The nanobody covered a largely hydrophobic surface on a bacterial DUF739 family protein, formed by helices and adjoining loops and edged with lysines.

Target sequence: MINVLKLKARLKEKDLTQVELAKKMGIDPATLNKKLNNELGETLKVAEAQMMKEILEIPNSEVIEYFFK

Starting nanobody: QVQLQESGGGLVQAGGSLRLSCTTSGFTGNIFILSWFRQAPGEEREFVGAILDIGSVTYYADSVKGRFTISRDNAKNTFYLQMNSLKTEDTAVYYCAASLTLVPVSDPYSDDMYWGQGTQVTVSS

Here is the predicted structure of the unmutated complex.
């Protein structure tokens, strides 16, 4: 499960908005928002999490805390 | 389509080692979580460990940490569970599993999990 609070804090650290993140990931911002809010049928794919890790420069030691809490 | 097949189970004495293999197919073009679970008689299926494939991260249950290692050979579409310092309480049917979506790694009931058929590991004293 995604730690949305930690993710939003990381976005602020990287001076990115959630909309800008979605654009860098190549997905619709509304779709990303639904996935981050755990809406039915909108589960984040492993490939999408890998892109988020790369874009936000999340270190390997923090992956579990961001994506699997 | 998506298929997993375990092998390498057997009988081993306590303190010994065993390596399980999971051969995968139907995963081409996707990134996935690969995991091992086990189930002893009369128990619920229990998480053992996973390769998260989000930055080459592995994660293990406390009961096996330091004794078990998960690795992968992408050229062979195979991932492994190396089990060292085996104990009688490690006796179980071991299952490999895969997910294309983020799931709680320790939850065996997630809807997006694909499962192998299981391989028996028996640790004798």
């Amino acid at each position: 499960m995604i730690n949305v609070l930690k993710l939003k804090a990381r976005l602020k650290e990287k001076d990115l908005t959630q909309v800008e993140l979605a654009k860098k990931m190549g997905i619709d911002p509304a779709t990303l928002n639904k996935k981050l809010n755990n809406e039915l049928g909108e589960t984040l794919k492993v490939a999408e999490a890998q892109m988020m890790k790369e874009i936000l420069e999340i270190p390997n030691s923090e992956v579990i805390e961001y994506f699997f809490k | 389509q998506v298929q997993l097949q375990e092998s390498g189970g057997g009988l081993v004495q306590a303190g010994g080692s065993l390596r399980l293999s999971c051969t995968t197919s139907g995963f081409t073009g996707n990134i996935f979580i690969l995991s091992w679970f086990r189930q002893a008689p009369g128990e619920e299926r229990e998480f053992v460990g996973a390769i998260l494939d989000i930055g080459s991260v592995t994660y293990y249950a406390d009961s096996v940490k330091g004794r078990f290692t998960i690795s992968r050979d992408n050229a062979k579409n195979t991932f492994y569970l190396q089990m060292n310092s085996l104990k009688t309480e490690d006796t179980a049917v071991y299952y490999c599993a895969a997910s294309l979506t983020l799931v709680p790694v320790s939850d065996p009931y997630s809807d997006d999990m694909y499962w192998g058929q299981g391989t028996q590991v028996t640790v004798s004293s």

All structures and binding effects were predicted by computation, and none was measured. Numbering is sequential along each chain and follows no antibody scheme. Each design was made from the best one so far, called the parent.

The first design, I33Y/D53E/Y59F, ranked lower than the starting nanobody. In CDR1, I33 had rested on target V46 and F68, while in CDR2, D53 had grazed target Q50 and Y59 had met target I64. The variant could not be placed confidently, so its contacts were unknown.

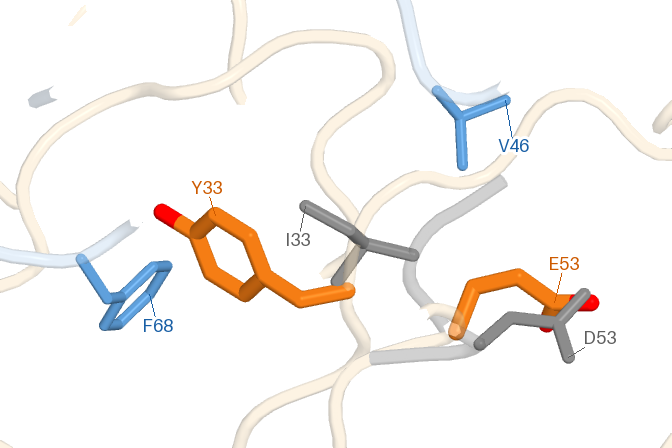
I33Y and D53E near target V46 and F68, with old side chains gray, new ones orange and target residues blue. Each close-up shows one of several predicted models, with close polar atoms joined by dashes; the discussion ignores those that don't recur across predictions.

I31D with I33S was predicted to diminish binding. Between them, these CDR1 isoleucines had covered target V46, A47 and F68. No reliable pose emerged, but small polar groups probably made a poor cover for this nonpolar patch.

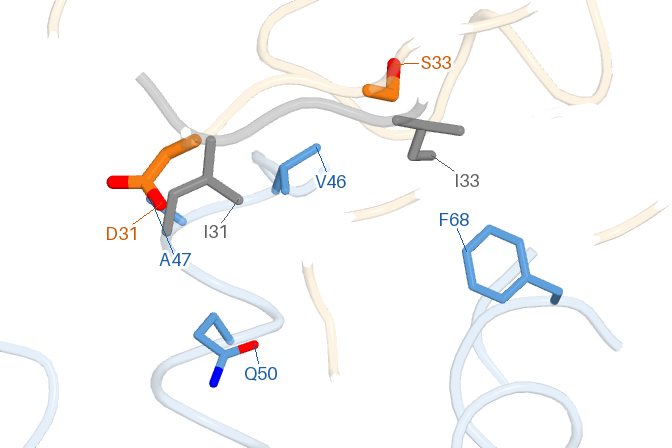
I31D and I33S beside target V46, A47, Q50 and F68.

Pairing I54V with L102F was disfavored by the calculation. I54 in CDR2 and L102 in CDR3 had converged on target V46, A49, F67 and F68. The new contacts were uncertain, though a rigid ring may have fitted poorly in the leucine's space.

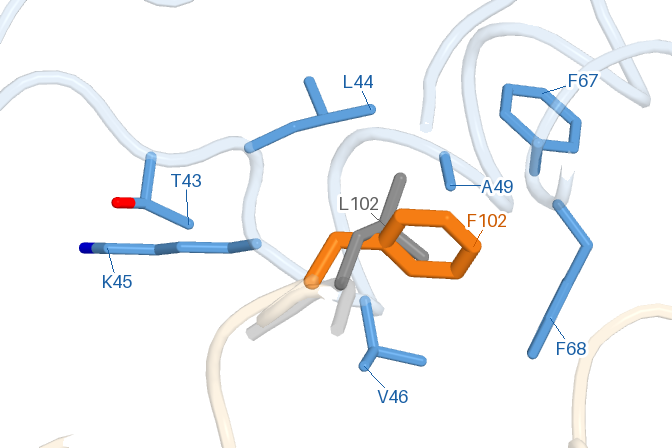
L102F among target L44, V46, A49, F67 and F68.

I54A and L102I together came out far behind in the prediction, with no dependable pose. Alanine removed most of one side chain on that shared patch and isoleucine moved the branch point of the other, so either could have loosened the packing.

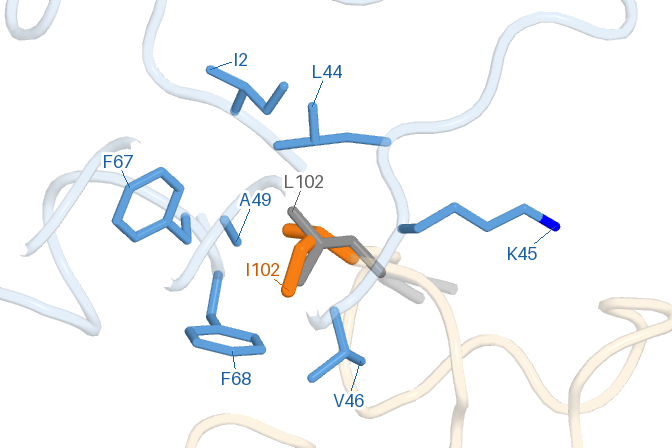
L102I with target I2, L44, V46, F67 and F68.

F32A plus L102F was expected to reduce affinity. F32 in CDR1 had only brushed target V46, which cast suspicion on the recurring L102F, but the pose was unresolved and neither mutation was tested alone.

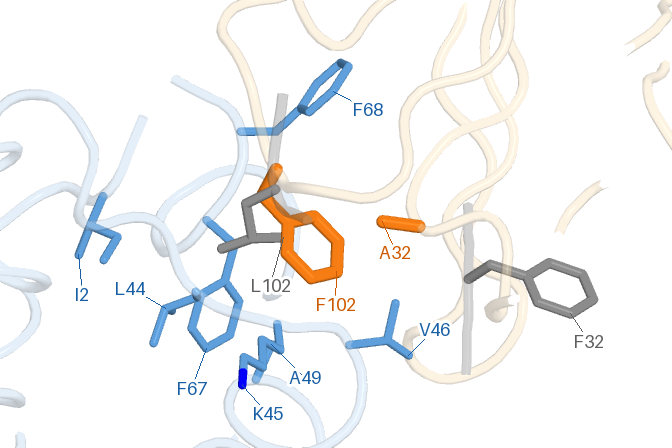
L102F and F32A near target L44, V46, F67 and F68.

The D53T/G55Y/L100W design ranked lower. The backbone of G55 in CDR2 had hydrogen-bonded to target Q50 and N60, and that of L100 in CDR3 to the backbone of target V46. Bulky rings may have hindered these close approaches, although no trustworthy complex was obtained.

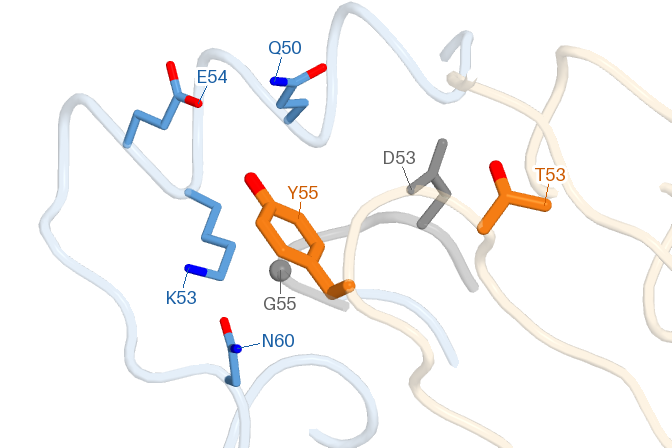
G55Y and D53T beside target Q50, K53, E54 and N60.

For L100H with L102D, the prediction was diminished binding. Both leucines had formed backbone hydrogen bonds, with target V46 and L44 respectively. The variant's placement was unclear, but burying a carboxylate in place of L102 would probably have been costly.

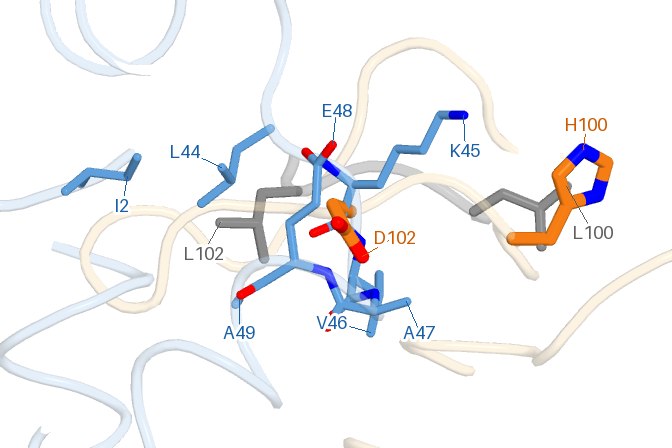
L102D and L100H overlaid on the parent's pose, near target L44, V46 and A49.

L52Y and V57Q, both in CDR2, were strongly disfavored by the calculation as a pair. L52 had leaned on target F68, and V57 on target N60, V63 and I64. Larger, more polar replacements may have crowded this area, though the model settled on no clear arrangement.

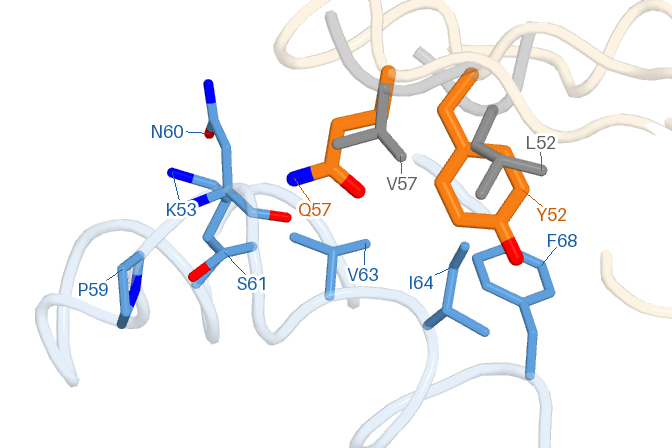
V57Q and L52Y overlaid on the parent's pose, near target N60, V63, I64 and F68.

I54P with G55L came out behind in the prediction. I54 had reached from the nonpolar patch to target K53 and V63. The new geometry was uncertain, but adding proline and removing glycine both restrict a backbone and could have distorted CDR2.

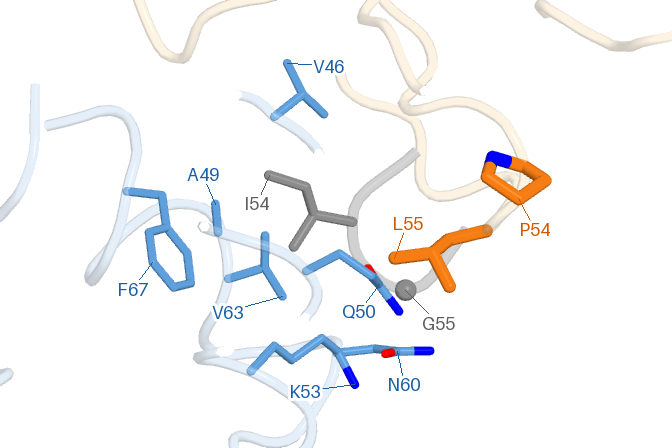
I54P and G55L overlaid on the parent's pose, near target Q50, K53, N60 and V63.

V57E, L100I and L102S together ranked far lower and gave no credible pose. Glutamate introduced charge where V57 had met target V63 and I64, and serine removed most of the L102 side chain. Both plausibly cost hydrophobic packing.

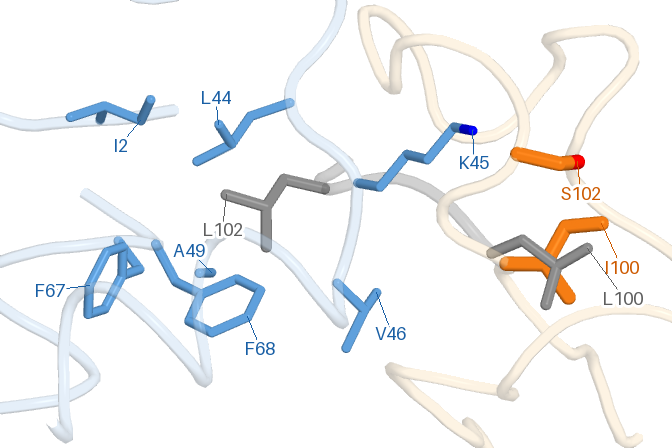
L102S and L100I overlaid on the parent's pose, near target L44, V46, F67 and F68.

The N30D/I54V/T101E design was predicted to boost binding and became the parent. N30 in CDR1 had lacked a steady contact, whereas D30 touched target V46 and hydrogen-bonded to its backbone. The shorter V54 lost target V46 but kept A49, K53, V63, F67 and F68, and E101 in CDR3 gave up the threonine's contacts with target T43 and K45. Binder F32 now lay against target K45, V46 and F68, as binder I31 and I33 left V46. The new hydrogen bond may have helped, but no mutation could be credited individually.

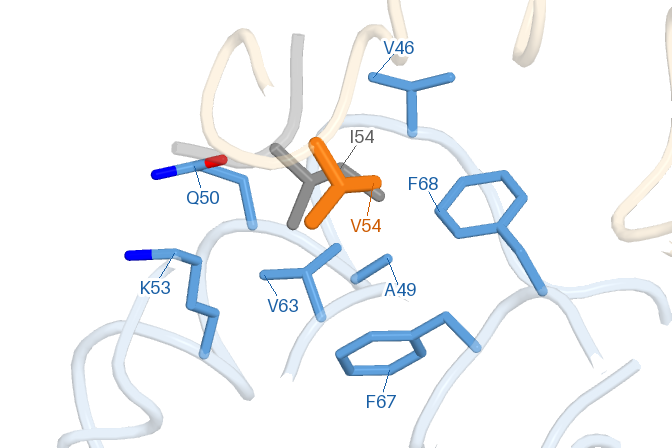
I54V among target V46, A49, K53, V63, F67 and F68.

D30L with G55T ranked lower than this parent. Leucine could not replace the aspartate's hydrogen bond and made no lasting contact, while T55 traded the glycine's bond to target Q50 for packing against target K53. The pose shifted, with binder I31 and I33 again replacing F32 on target V46. Either lost bond might have contributed.

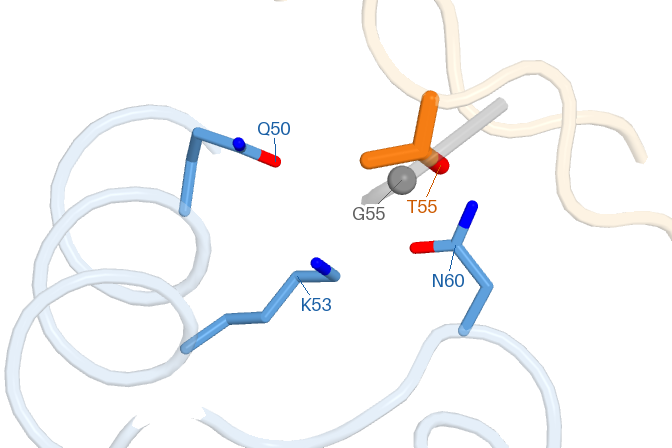
G55T beside target Q50, K53 and N60.

Combining L102F and V105W in CDR3 was expected to reduce affinity sharply. In the parent, L102 had nestled against target I2, L44 and F68, and the two binder positions had made backbone hydrogen bonds with target M1 and F68, respectively. Two larger rings may have disrupted that pairing, but the variant could not be reliably positioned.

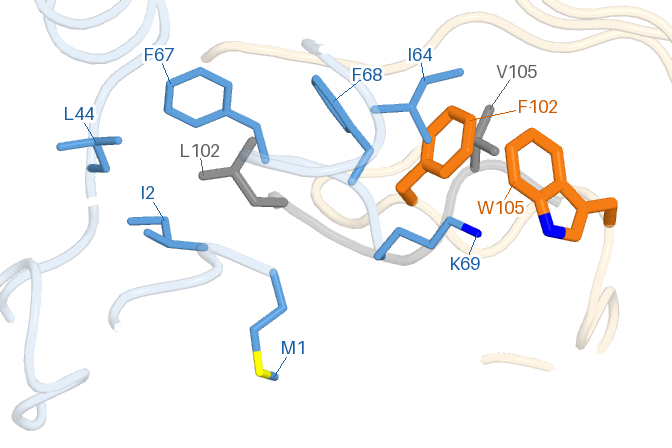
L102F and V105W overlaid on the parent's pose, near target M1, I2, L44 and F68.

S106E with D112Y was favored by the calculation, and both were carried forward. Neither CDR3 position had a stable target contact before or after. Binder L102 gained packing against target F67, but the contacts offered no direct explanation.

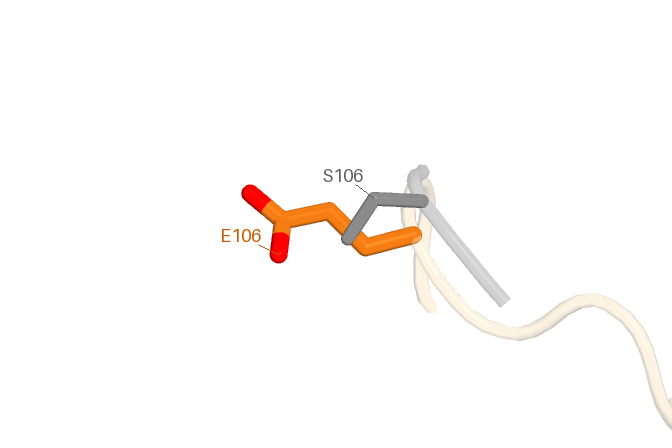
S106E, with no target residue close enough to be drawn.

L100E and P104V together came out ahead in the prediction, giving a new parent. L100 had no longer been in steady contact, and E100 restored the backbone hydrogen bond with target V46. V104 touched target K69, as the proline had. Binder I31 and I33 returned to target V46 while D30 let go of it. Removing proline may have let CDR3 settle, or the added negative charge may have suited the nearby target lysines.

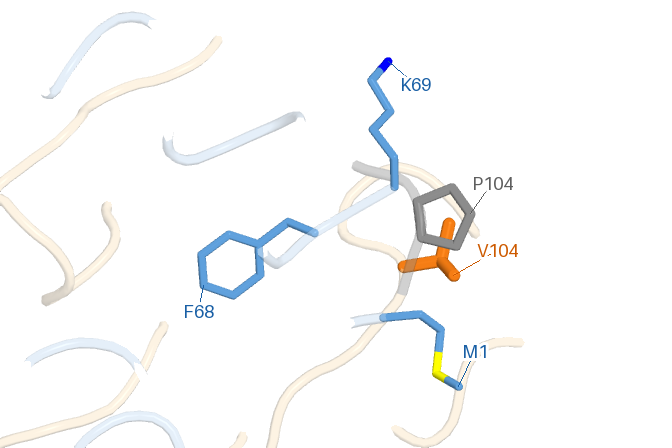
P104V near target M1, F68 and K69.

E100D with L102W was predicted to diminish binding greatly. D100 lost the backbone bond to target V46. W102 still reached target I2, L44, A49 and F68 but missed V46 and F67, and binder E101 and V104 parted from target T43 and K69. The large indole may have pushed the loop out of place.

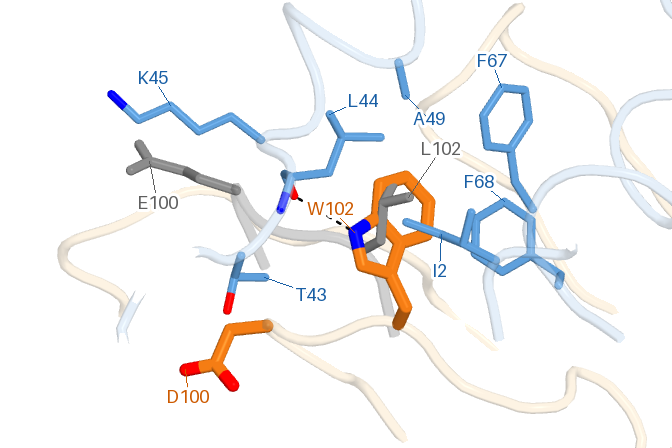
L102W and E100D among target I2, T43, L44, A49, F67 and F68.

The best design carried N30D, I54V, L100E, T101E, P104V, S106E and D112Y. It ranked far higher than the start, and its interface was modelled with moderate confidence.

Final nanobody: QVQLQESGGGLVQAGGSLRLSCTTSGFTGDIFILSWFRQAPGEEREFVGAILDVGSVTYYADSVKGRFTISRDNAKNTFYLQMNSLKTEDTAVYYCAASEELVVVEDPYSDYMYWGQGTQVTVSS

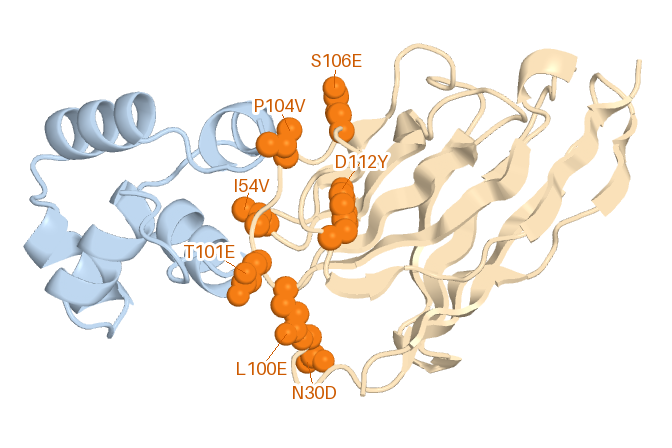
The final complex, with the target pale blue, the binder pale orange and side chains that differ from the start as orange spheres.

Overall, the predictions favored medium-sized aliphatic side chains over the target's V46, A49, V63, I64, F67 and F68. Binder L102 was central, supported by I31, I33, L52, V54 and V57. Every design that replaced L102 ranked lower, although each carried other mutations too. Backbone hydrogen bonds framed this core, joining binder G55 to target Q50 and N60, and binder positions 100, 102, 103 and 105 to target V46, L44, M1 and F68, respectively.

Acidic residues were accommodated at the rim, and in the final model target K69 formed a salt bridge with binder E106 and a hydrogen bond with binder Y59. The calculations argued for keeping leucine at binder position 102 and glycine at 55, and against swapping the aliphatic core for charged, polar or bulky aromatic side chains.